An arginine on one of the target's helices lay among the side chains of an antibody's second heavy-chain loop, at a site rich in positive charge. The target was a rubrerythrin diiron-binding domain-containing protein, possibly just one domain of it, from an unclassified Candidatus Omnitrophota organism. All structures and binding outcomes here were predicted by computation, and none was measured.

Target: MLDRHYKQLWETRFLKILESEKEAFLFYKYLIETNKNLLERTKAKPVLEQIMRDEASHARVACKLIRLVRRKKISEREGGNG

Starting antibody Fv: VH: QVQLQESGPGLVAPSQSLSITCTVSGFFLEINGINWVRQPPGKGLEWLGMIWIDGDTSYNSALKSRLSISKDNSKSQVFLKMNSLHTDDTARYYCARERLSALDYWGQGTTLTVSS VL: DIVLTQSPASLSASVGETVTITCRASGNVDSVLAWYQQKQGKSPQLLVYYADNLGDGVPSRFSGSGSGTQYSLKINSLQPEDFGSYYCQHAYDDPYTFGGGTKLEIK

Computed backbone of the complex, before any changes:
Amino acid sequence: MLDRHYKQLWETRFLKILESEKEAFLFYKYLIETNKNLLERTKAKPVLEQIMRDEASHARVACKLIRLVRRKKISEREGGNG
Amino acid sequence: QVQLQESGPGLVAPSQSLSITCTVSGFFLEINGINWVRQPPGKGLEWLGMIWIDGDTSYNSALKSRLSISKDNSKSQVFLKMNSLHTDDTARYYCARERLSALDYWGQGTTLTVSS
Amino acid sequence: DIVLTQSPASLSASVGETVTITCRASGNVDSVLAWYQQKQGKSPQLLVYYADNLGDGVPSRFSGSGSGTQYSLKINSLQPEDFGSYYCQHAYDDPYTFGGGTKLEIK
């Protein structure tokens, strides 16, 4: 009962993190696409592209954390890694 | 516009292998997982498996030994392979995007018939 | 594996009626449960995610409810375009599974 409560709590937290990282990825992608001329002049495009890739990497980590929380081993005893 | 399109061989003989390609547009495989689902004629939906955004895979327990899912993010393609086909594998095969732990967009599906 | 059992397997109802379809899970799915509508000859379409959130563009006459192992889809004021098949699906744990489906027919 208590272990199931902590599992639900941490699952919800990681799901929010996952969606936030996806939103950040899309934000930077949109920023790059709508400001092409400025970014080419300032050489900022490669930096923003790296940030965008980092957000995708963070989404991958969040996805792994959700899977770990849903599996019995971690989520039922520790209330997640948060 | 979010779109998924399945492409496969249509007709194959028993004991052969199946390869179906899901081509996506309007979203990115770097941040979206893809599920595979089939539906035999006149029957319900059967989950086959998925590929997570990190490239890890999960499979239907009964079919696991015959299934392989892979992807190429740069080509916006996800691949389903199934070995040792038999007539019970006759179905419509769908790929679908996972978002918020649900399948929010589905392809039209492609029909596979396994027949001698 | 978590097995989803849908009830009823088929249902006949008249336009304007309210119907409820149930989905029972053999283990807890923590509201990570979706509902899909499939009209004949078409791909499934998302109706509900996370047990009680409507998908984009889904009419408000649809509603989902439930928690733990017991879930329901309710259709208020049934319309002619609502006939077809309905499936529940969990995405809580590996592997995912679908319910067996409910065929909704108009009287």
């Amino acid at each position: 009962m208590l272990d199931r409560h902590y599992k639900q709590l941490w699952e919800t937290r990681f799901l929010k993190i996952l969606e936030s990282e996806k939103e950040a990825f899309l934000f930077y992608k949109y920023l790059i696409e709508t400001n092409k001329n400025l970014l080419e002049r300032t050489k900022a495009k490669p930096v923003l592209e790296q940030i965008m890739r980092d957000e995708a990497s963070h989404a991958r980590v969040a996805c792994k954390l959700i899977r770990l929380v849903r599996r019995k081993k971690i989520s039922e005893r520790e209330g997640g890694n948060g | 516009q979010v779109q998924l399109q399945e492409s496969g061989p249509g007709l194959v003989a028993p004991s052969q292998s199946l390869s179906i390609t899901c081509t996506v547009s309007g979203f990115f495989l770097e941040i979206n997982g893809i599920n595979w689902v089939r539906q035999p004629p006149g029957k319900g939906l059967e989950w086959l498996g998925m590929i997570w955004i990190d490239g890890d895979t999960s499979y239907n327990s009964a079919l696991k030994s015959r299934l392989s899912i892979s992807k190429d993010n740069s080509k916006s393609q996800v691949f389903l392979k199934m070995n040792s086909l038999h007539t019970d594998d006759t179905a419509r095969y769908y790929c679908a995007r996972e978002r918020l732990s649900a399948l929010d967009y589905w392809g039209q599906g492609t029909t596979l018939t396994v027949s001698s | 594996d978590i097995v989803l059992t849908q009830s009823p397997a088929s249902l006949s109802a008249s336009v304007g009626e309210t119907v409820t379809i149930t989905c029972r899970a053999s283990g807890n799915v923590d509201s990570v449960l979706a509902w899909y509508q499939q009209k004949q000859g078409k791909s499934p379409q998302l109706l509900v995610y996370y047990a009680d959130n409507l998908g984009d563009g889904v009419p408000s006459r649809f509603s989902g409810s439930g928690s733990g192992t017991q879930y329901s889809l309710k259709i208020n004021s049934l319309q002619p375009e609502d006939f077809g098949s309905y499936y529940c699906q969990h995405a809580y744990d590996d592997p995912y599974t679908f319910g067996g489906g409910t065929k909704l027919e108009i009287k």

Numbering runs sequentially along each chain and follows no antibody scheme. That arginine, target Arg67, was met by heavy Trp52, Asp54 and Asp56. Heavy Phe28 and Ile31 covered target Phe25 and Leu26, while the light chain reached target Lys7, Gln8, Leu15, Arg70 and Arg71. Each step mutated the incumbent, the best design so far, and was compared with it.

Step 1 changed heavy aspartate 54 to arginine and heavy aspartate 56 to isoleucine, and was predicted to impair binding. Both aspartates had formed salt bridges with target Arg67, and the variant could not be placed reliably. Removing those acids and adding positive charge near target Arg60 and Lys64 probably worked against the site's electrostatics. The starting design remained the incumbent.

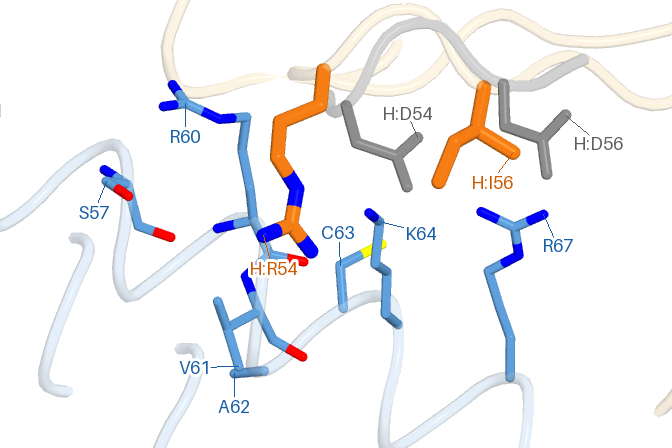
Heavy Arg54 and Ile56, laid onto the earlier pose near target Arg60, Lys64 and Arg67, with old side chains gray, new ones orange and target residues blue. Only one of the repeated predictions is pictured each time, with dashes for its possible hydrogen bonds; the description keeps to bonds found in a majority of the models.

Step 2 turned light aspartate 30 to glutamate and light tyrosine 92 to glutamate. The variant ranked lower and was dropped. Light Asp30 had touched target Gln8, close to the like charge of target Glu11, and light Tyr92 had packed against and hydrogen-bonded to target Lys7. The new pose was uncertain, but a longer acid near Glu11 or the missing ring could have been responsible.

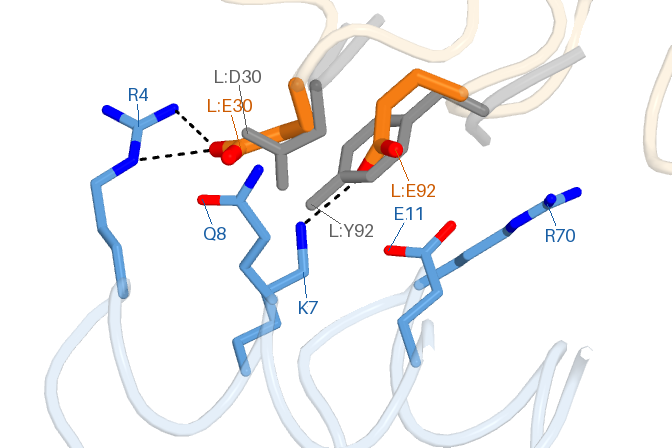
Light Glu30 and Glu92 with target Lys7, Gln8, Glu11 and Arg70.

In step 3, light asparagine 28 to tryptophan was predicted to improve binding. The asparagine had only grazed target Arg4, whereas the tryptophan packed against it. A broad aromatic ring suits arginine's flat, charged head and its hydrocarbon stem, which likely explained the gain. This variant became the incumbent.

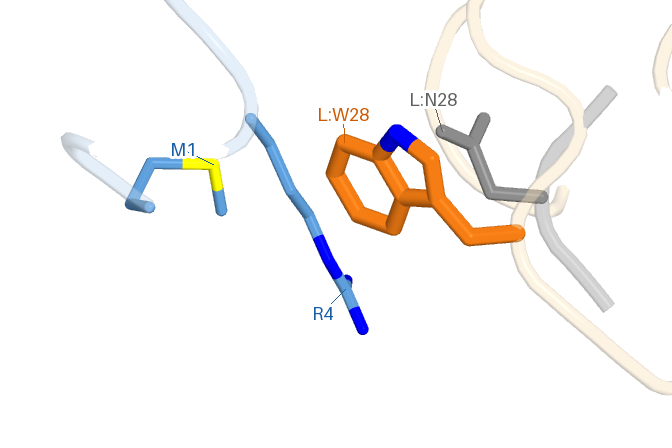
Light Trp28 beside target Met1 and Arg4.

Step 4 combined heavy phenylalanine 28 to methionine with light tryptophan 28 back to asparagine, giving what was expected to be a much weaker binder. No dependable pose emerged. The reversal undid the previous gain, while flexible methionine may have been a poor substitute for the ring that had lain against target Phe25, Leu26 and Lys29. Both aromatics stayed.

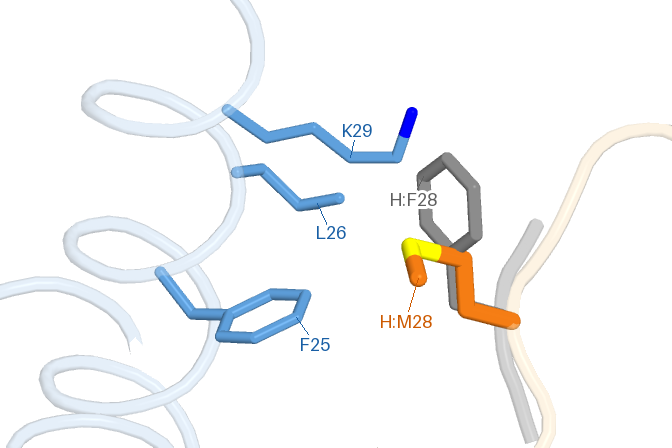
Heavy Met28 with target Phe25, Leu26 and Lys29.

Heavy isoleucine 53 to valine and light tyrosine 92 to phenylalanine, in step 5, were predicted to diminish binding sharply and were discarded. Heavy Ile53 had rested on target Ala59, Arg60 and Cys63. Valine has less reach, and phenylalanine lacks the hydroxyl available for bonding to target Lys7, but the unresolved pose left the cause open.

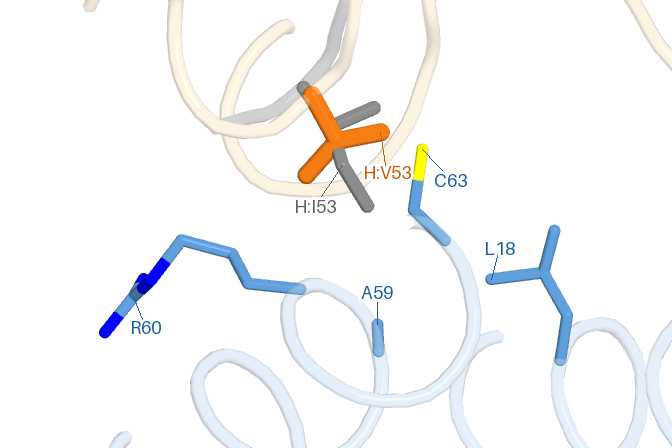
Heavy Val53 near target Leu18, Ala59, Arg60 and Cys63.

Step 6, light alanine 91 to leucine, ranked about level with the incumbent and was not kept. The hydrogen bond from this position to target Arg70 used the backbone, so it survived the change of side chain. Light Trp28 also gained contact with target Ile74, without evident benefit.

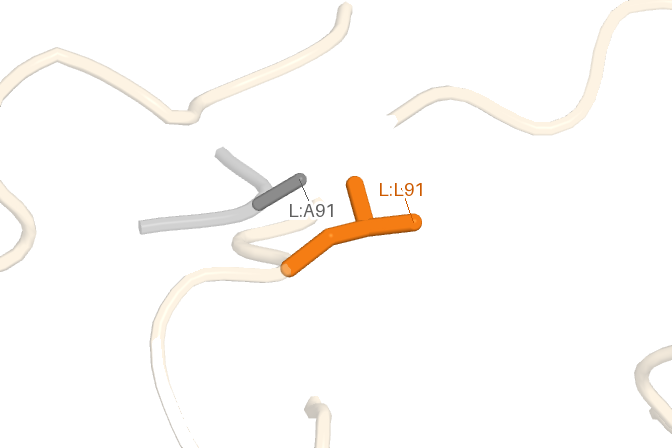
Light Leu91, with no target residue close enough to be drawn.

Step 7 took heavy tryptophan 52 to histidine and was predicted to boost binding. Tryptophan had packed on target Cys63 and Arg67. The smaller histidine gave up Cys63 but kept its packing on Arg67 and added a hydrogen bond to it. That polar contact apparently outweighed the losses, which included a salt bridge between light Asp94 and target Arg71. Heavy His52 was carried forward.

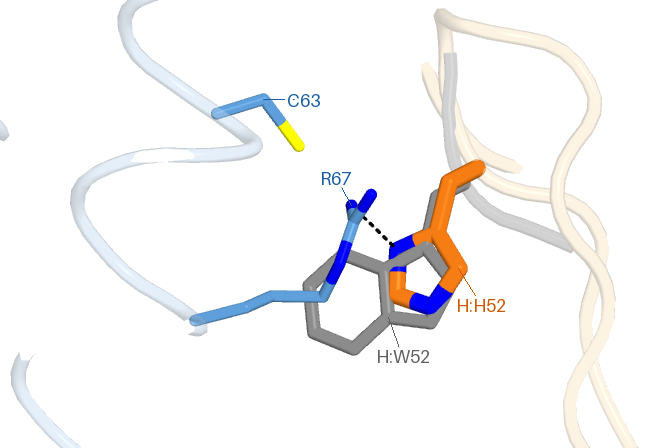
Heavy His52 beside target Cys63 and Arg67.

Step 8 paired heavy aspartate 54 to tryptophan with light tyrosine 50 to methionine. It ranked far lower and was set aside. Heavy Asp54 had been salt-bridged to target Arg67, while light Tyr50 had hydrogen-bonded to target Glu11 and Arg70 and packed on target Leu15. The variant had no trustworthy pose, perhaps because both replacements were poorly suited to those polar roles.

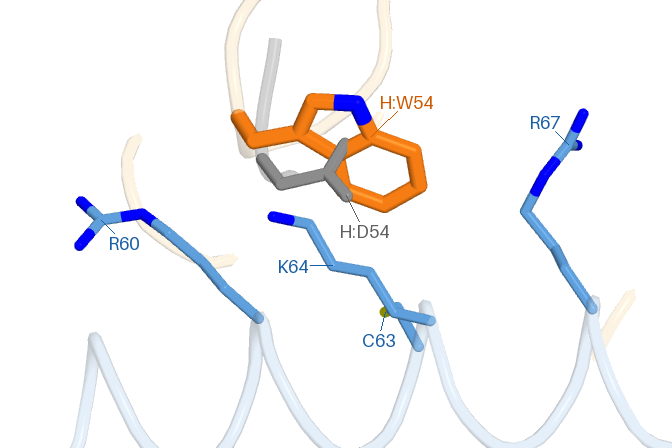
Heavy Trp54 with target Arg60, Cys63, Lys64 and Arg67.

With heavy aspartate 54 to glutamate and heavy aspartate 56 to tyrosine, step 9 was predicted to impair binding severely. Heavy Glu54 preserved the salt bridge to target Arg67, but Tyr56 traded its own for packing there and a hydrogen bond to target Arg71. Heavy His52 lost its hold on Arg67, although light Asp94 regained its bridge to Arg71. The larger side chains may have disturbed the arrangement around Arg67, and the incumbent stood.

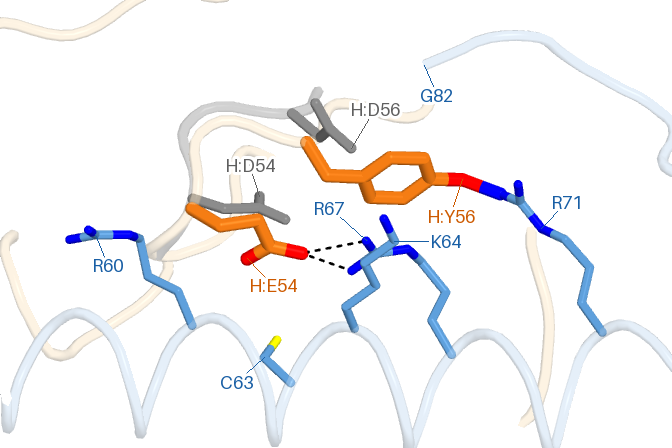
Heavy Glu54 and Tyr56 near target Arg60, Lys64, Arg67 and Arg71.

Step 10 changed only heavy aspartate 56 to leucine, and the result was expected to be a weaker binder. Leucine packed against target Arg67 but could not form the salt bridge. Made alone, this mutation suggested that charge mattered more here than nonpolar contact, consistent with the earlier isoleucine and tyrosine variants. The aspartate was retained.

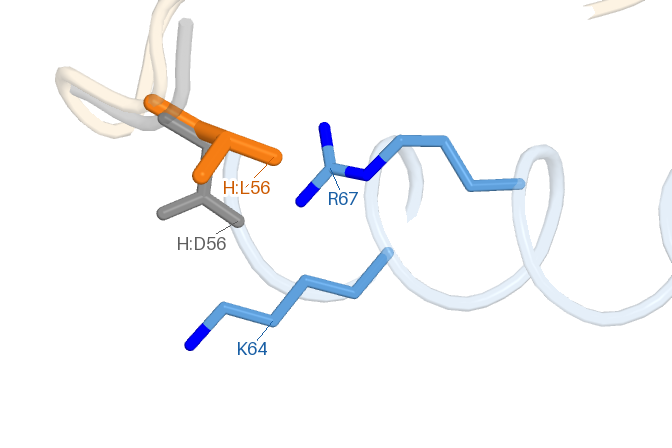
Heavy Leu56 beside target Lys64 and Arg67.

In step 11, heavy isoleucine 53 to glutamine and light aspartate 94 to glutamate were predicted to diminish binding greatly, and neither was adopted. Heavy Ile53 had packed on target Arg60 and Cys63, while light Asp94 had no persistent partner in the incumbent. A polar amide at a nonpolar packing position was a plausible cause, though no reliable pose was available to support this.

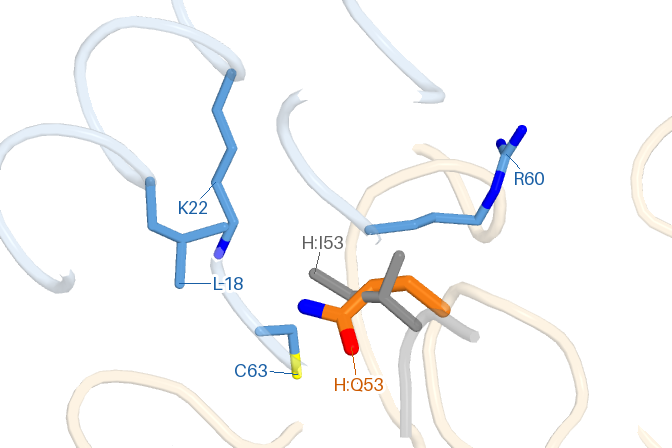
Heavy Gln53 with target Leu18, Lys22, Arg60 and Cys63.

Step 12, heavy leucine 100 to glutamate with light aspartate 94 to tyrosine, also ranked far lower and was rejected. Heavy Leu100 had lain against target Glu19, so an acid there might have been repelled. The placement was uncertain, however, and the light-chain mutation could have contributed despite Asp94 having no steady contact.

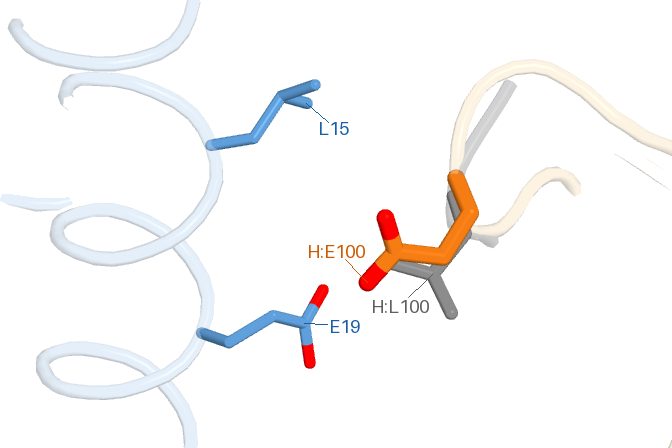
Heavy Glu100 near target Leu15 and Glu19.

Step 13 changed heavy histidine 52 to glutamine and heavy leucine 100 to isoleucine. A much weaker binder was expected, so the incumbent was unchanged. Glutamine can hydrogen-bond but has no ring to lay against target Arg67, and isoleucine branches closer to the backbone, which could have altered the fit at target Glu19. The model found no convincing pose to test either idea.

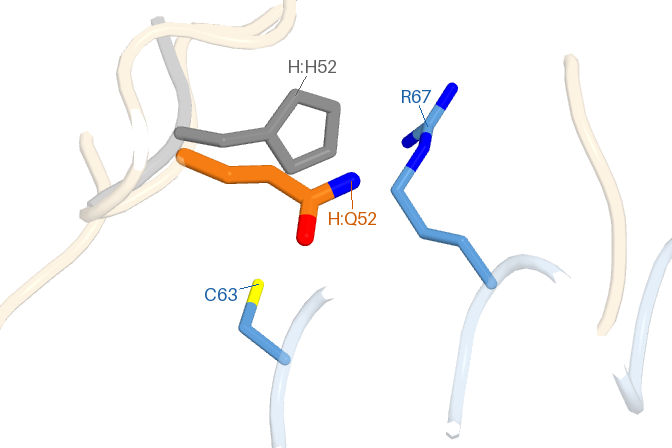
Heavy Gln52 with target Cys63 and Arg67.

Heavy isoleucine 53 to leucine and heavy serine 58 to alanine, in step 14, were predicted to improve binding, and both entered the incumbent. Leucine kept the packing on target Arg60 and Cys63 and restored contact with target Ala59, while heavy Ile31 lost touch with target Ala56. Heavy position 58 had no steady contact before or after. A better fit for leucine was plausible, but the two mutations were never separated.

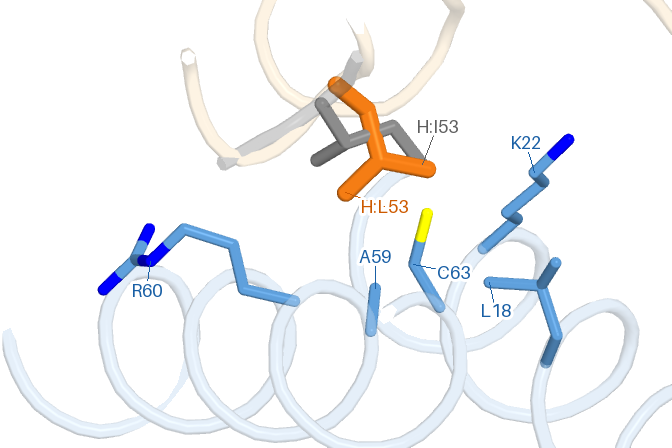
Heavy Leu53 near target Leu18, Lys22, Ala59, Arg60 and Cys63.

Step 15 made heavy asparagine 32 to histidine and light aspartate 93 to threonine. It ranked higher and became the incumbent. Heavy position 32 only brushed target Lys22 in either form. Light Asp93 had scarcely reached target Arg71, whereas threonine packed on target Arg70, and light Tyr92 lost a hydrogen bond to that arginine's backbone. The new packing may have helped, though neither mutation could be credited alone.

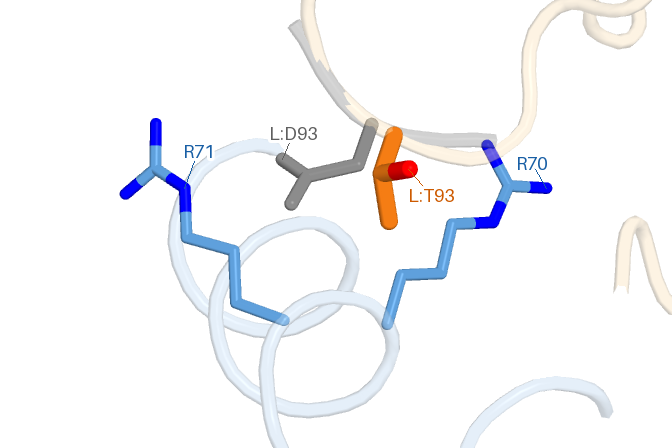
Light Thr93 beside target Arg70 and Arg71.

Step 16, light aspartate 52 to serine, left predicted binding essentially unchanged. Neither side chain made lasting contact with the target, which fitted the neutral outcome, and the aspartate stayed.

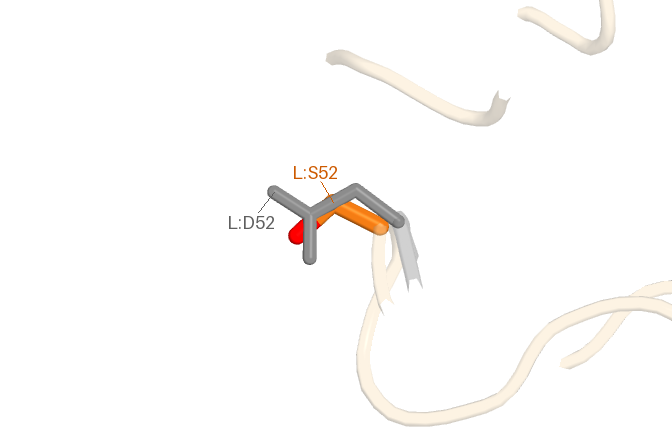
Light Ser52, with no target residue near enough to be drawn.

In step 17, heavy histidine 32 to tyrosine and heavy serine 101 to arginine were predicted to impair binding heavily and were not taken up. Heavy His32 had been at the fringe of target Lys22, while Ser101 had hydrogen-bonded to target Arg70. No clear pose was obtained, but a long, positive side chain beside Arg70 could have caused both crowding and repulsion.

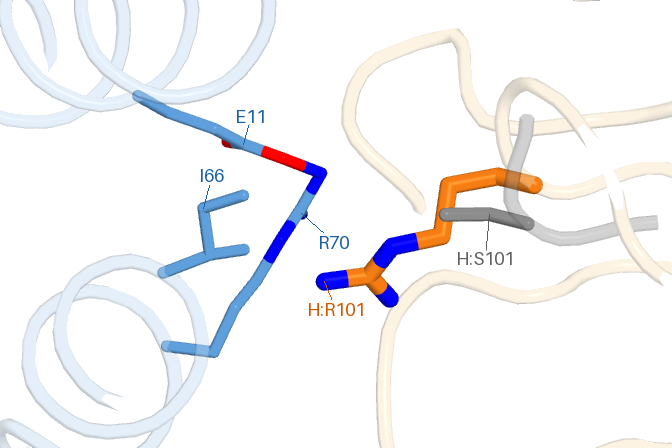
Heavy Arg101 with target Glu11, Ile66 and Arg70.

The best design overall came from step 15. It carried heavy His32, His52, Leu53 and Ala58 with light Trp28 and Thr93, ranked far higher than the start, and had a confidently predicted interface.

Final antibody Fv: VH: QVQLQESGPGLVAPSQSLSITCTVSGFFLEIHGINWVRQPPGKGLEWLGMIHLDGDTAYNSALKSRLSISKDNSKSQVFLKMNSLHTDDTARYYCARERLSALDYWGQGTTLTVSS VL: DIVLTQSPASLSASVGETVTITCRASGWVDSVLAWYQQKQGKSPQLLVYYADNLGDGVPSRFSGSGSGTQYSLKINSLQPEDFGSYYCQHAYTDPYTFGGGTKLEIK

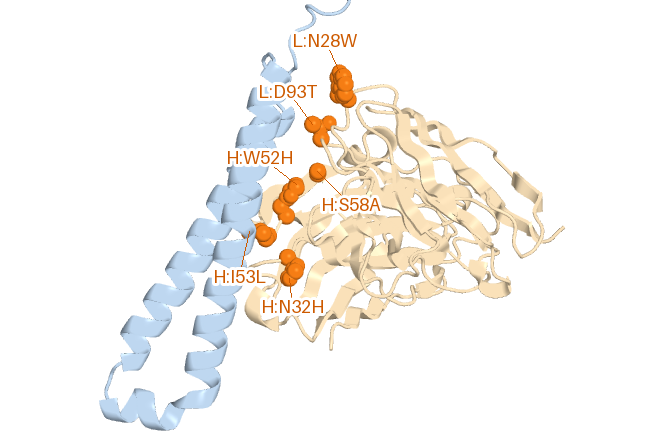
The final complex, with the target pale blue, the antibody pale orange and side chains that differ from the start as orange spheres.

The predictions favored surrounding target Arg67 with a hydrogen-bonding ring, histidine at heavy 52, and short acids at heavy 54 and 56, with Asp54 also bridging to target Lys64. They favored an aromatic at light 28 against target Arg4 and Ile74. In the best design, target Arg70 was held by hydrogen bonds from heavy Ser101, light Tyr50 and the light Ala91 backbone, plus packing from light Val32, Tyr92 and Thr93. Light Tyr92 also bonded to target Lys7, and light Asp94 paired with target Arg71. Nonpolar side chains carried the rest: heavy Phe28 and Ile31 on target Phe25 and Leu26, heavy Leu53 on target Ala59, Arg60 and Cys63, and heavy Leu100 on target Glu19.

The clearest change to avoid was replacing the acid at heavy 56 with a nonpolar residue. On the weaker evidence of paired mutations, the predictions also disfavored positive charge near the target's arginines, an acid facing target Glu19, a smaller or polar residue at heavy 53, and the loss of heavy Phe28 or light Tyr50 and Tyr92.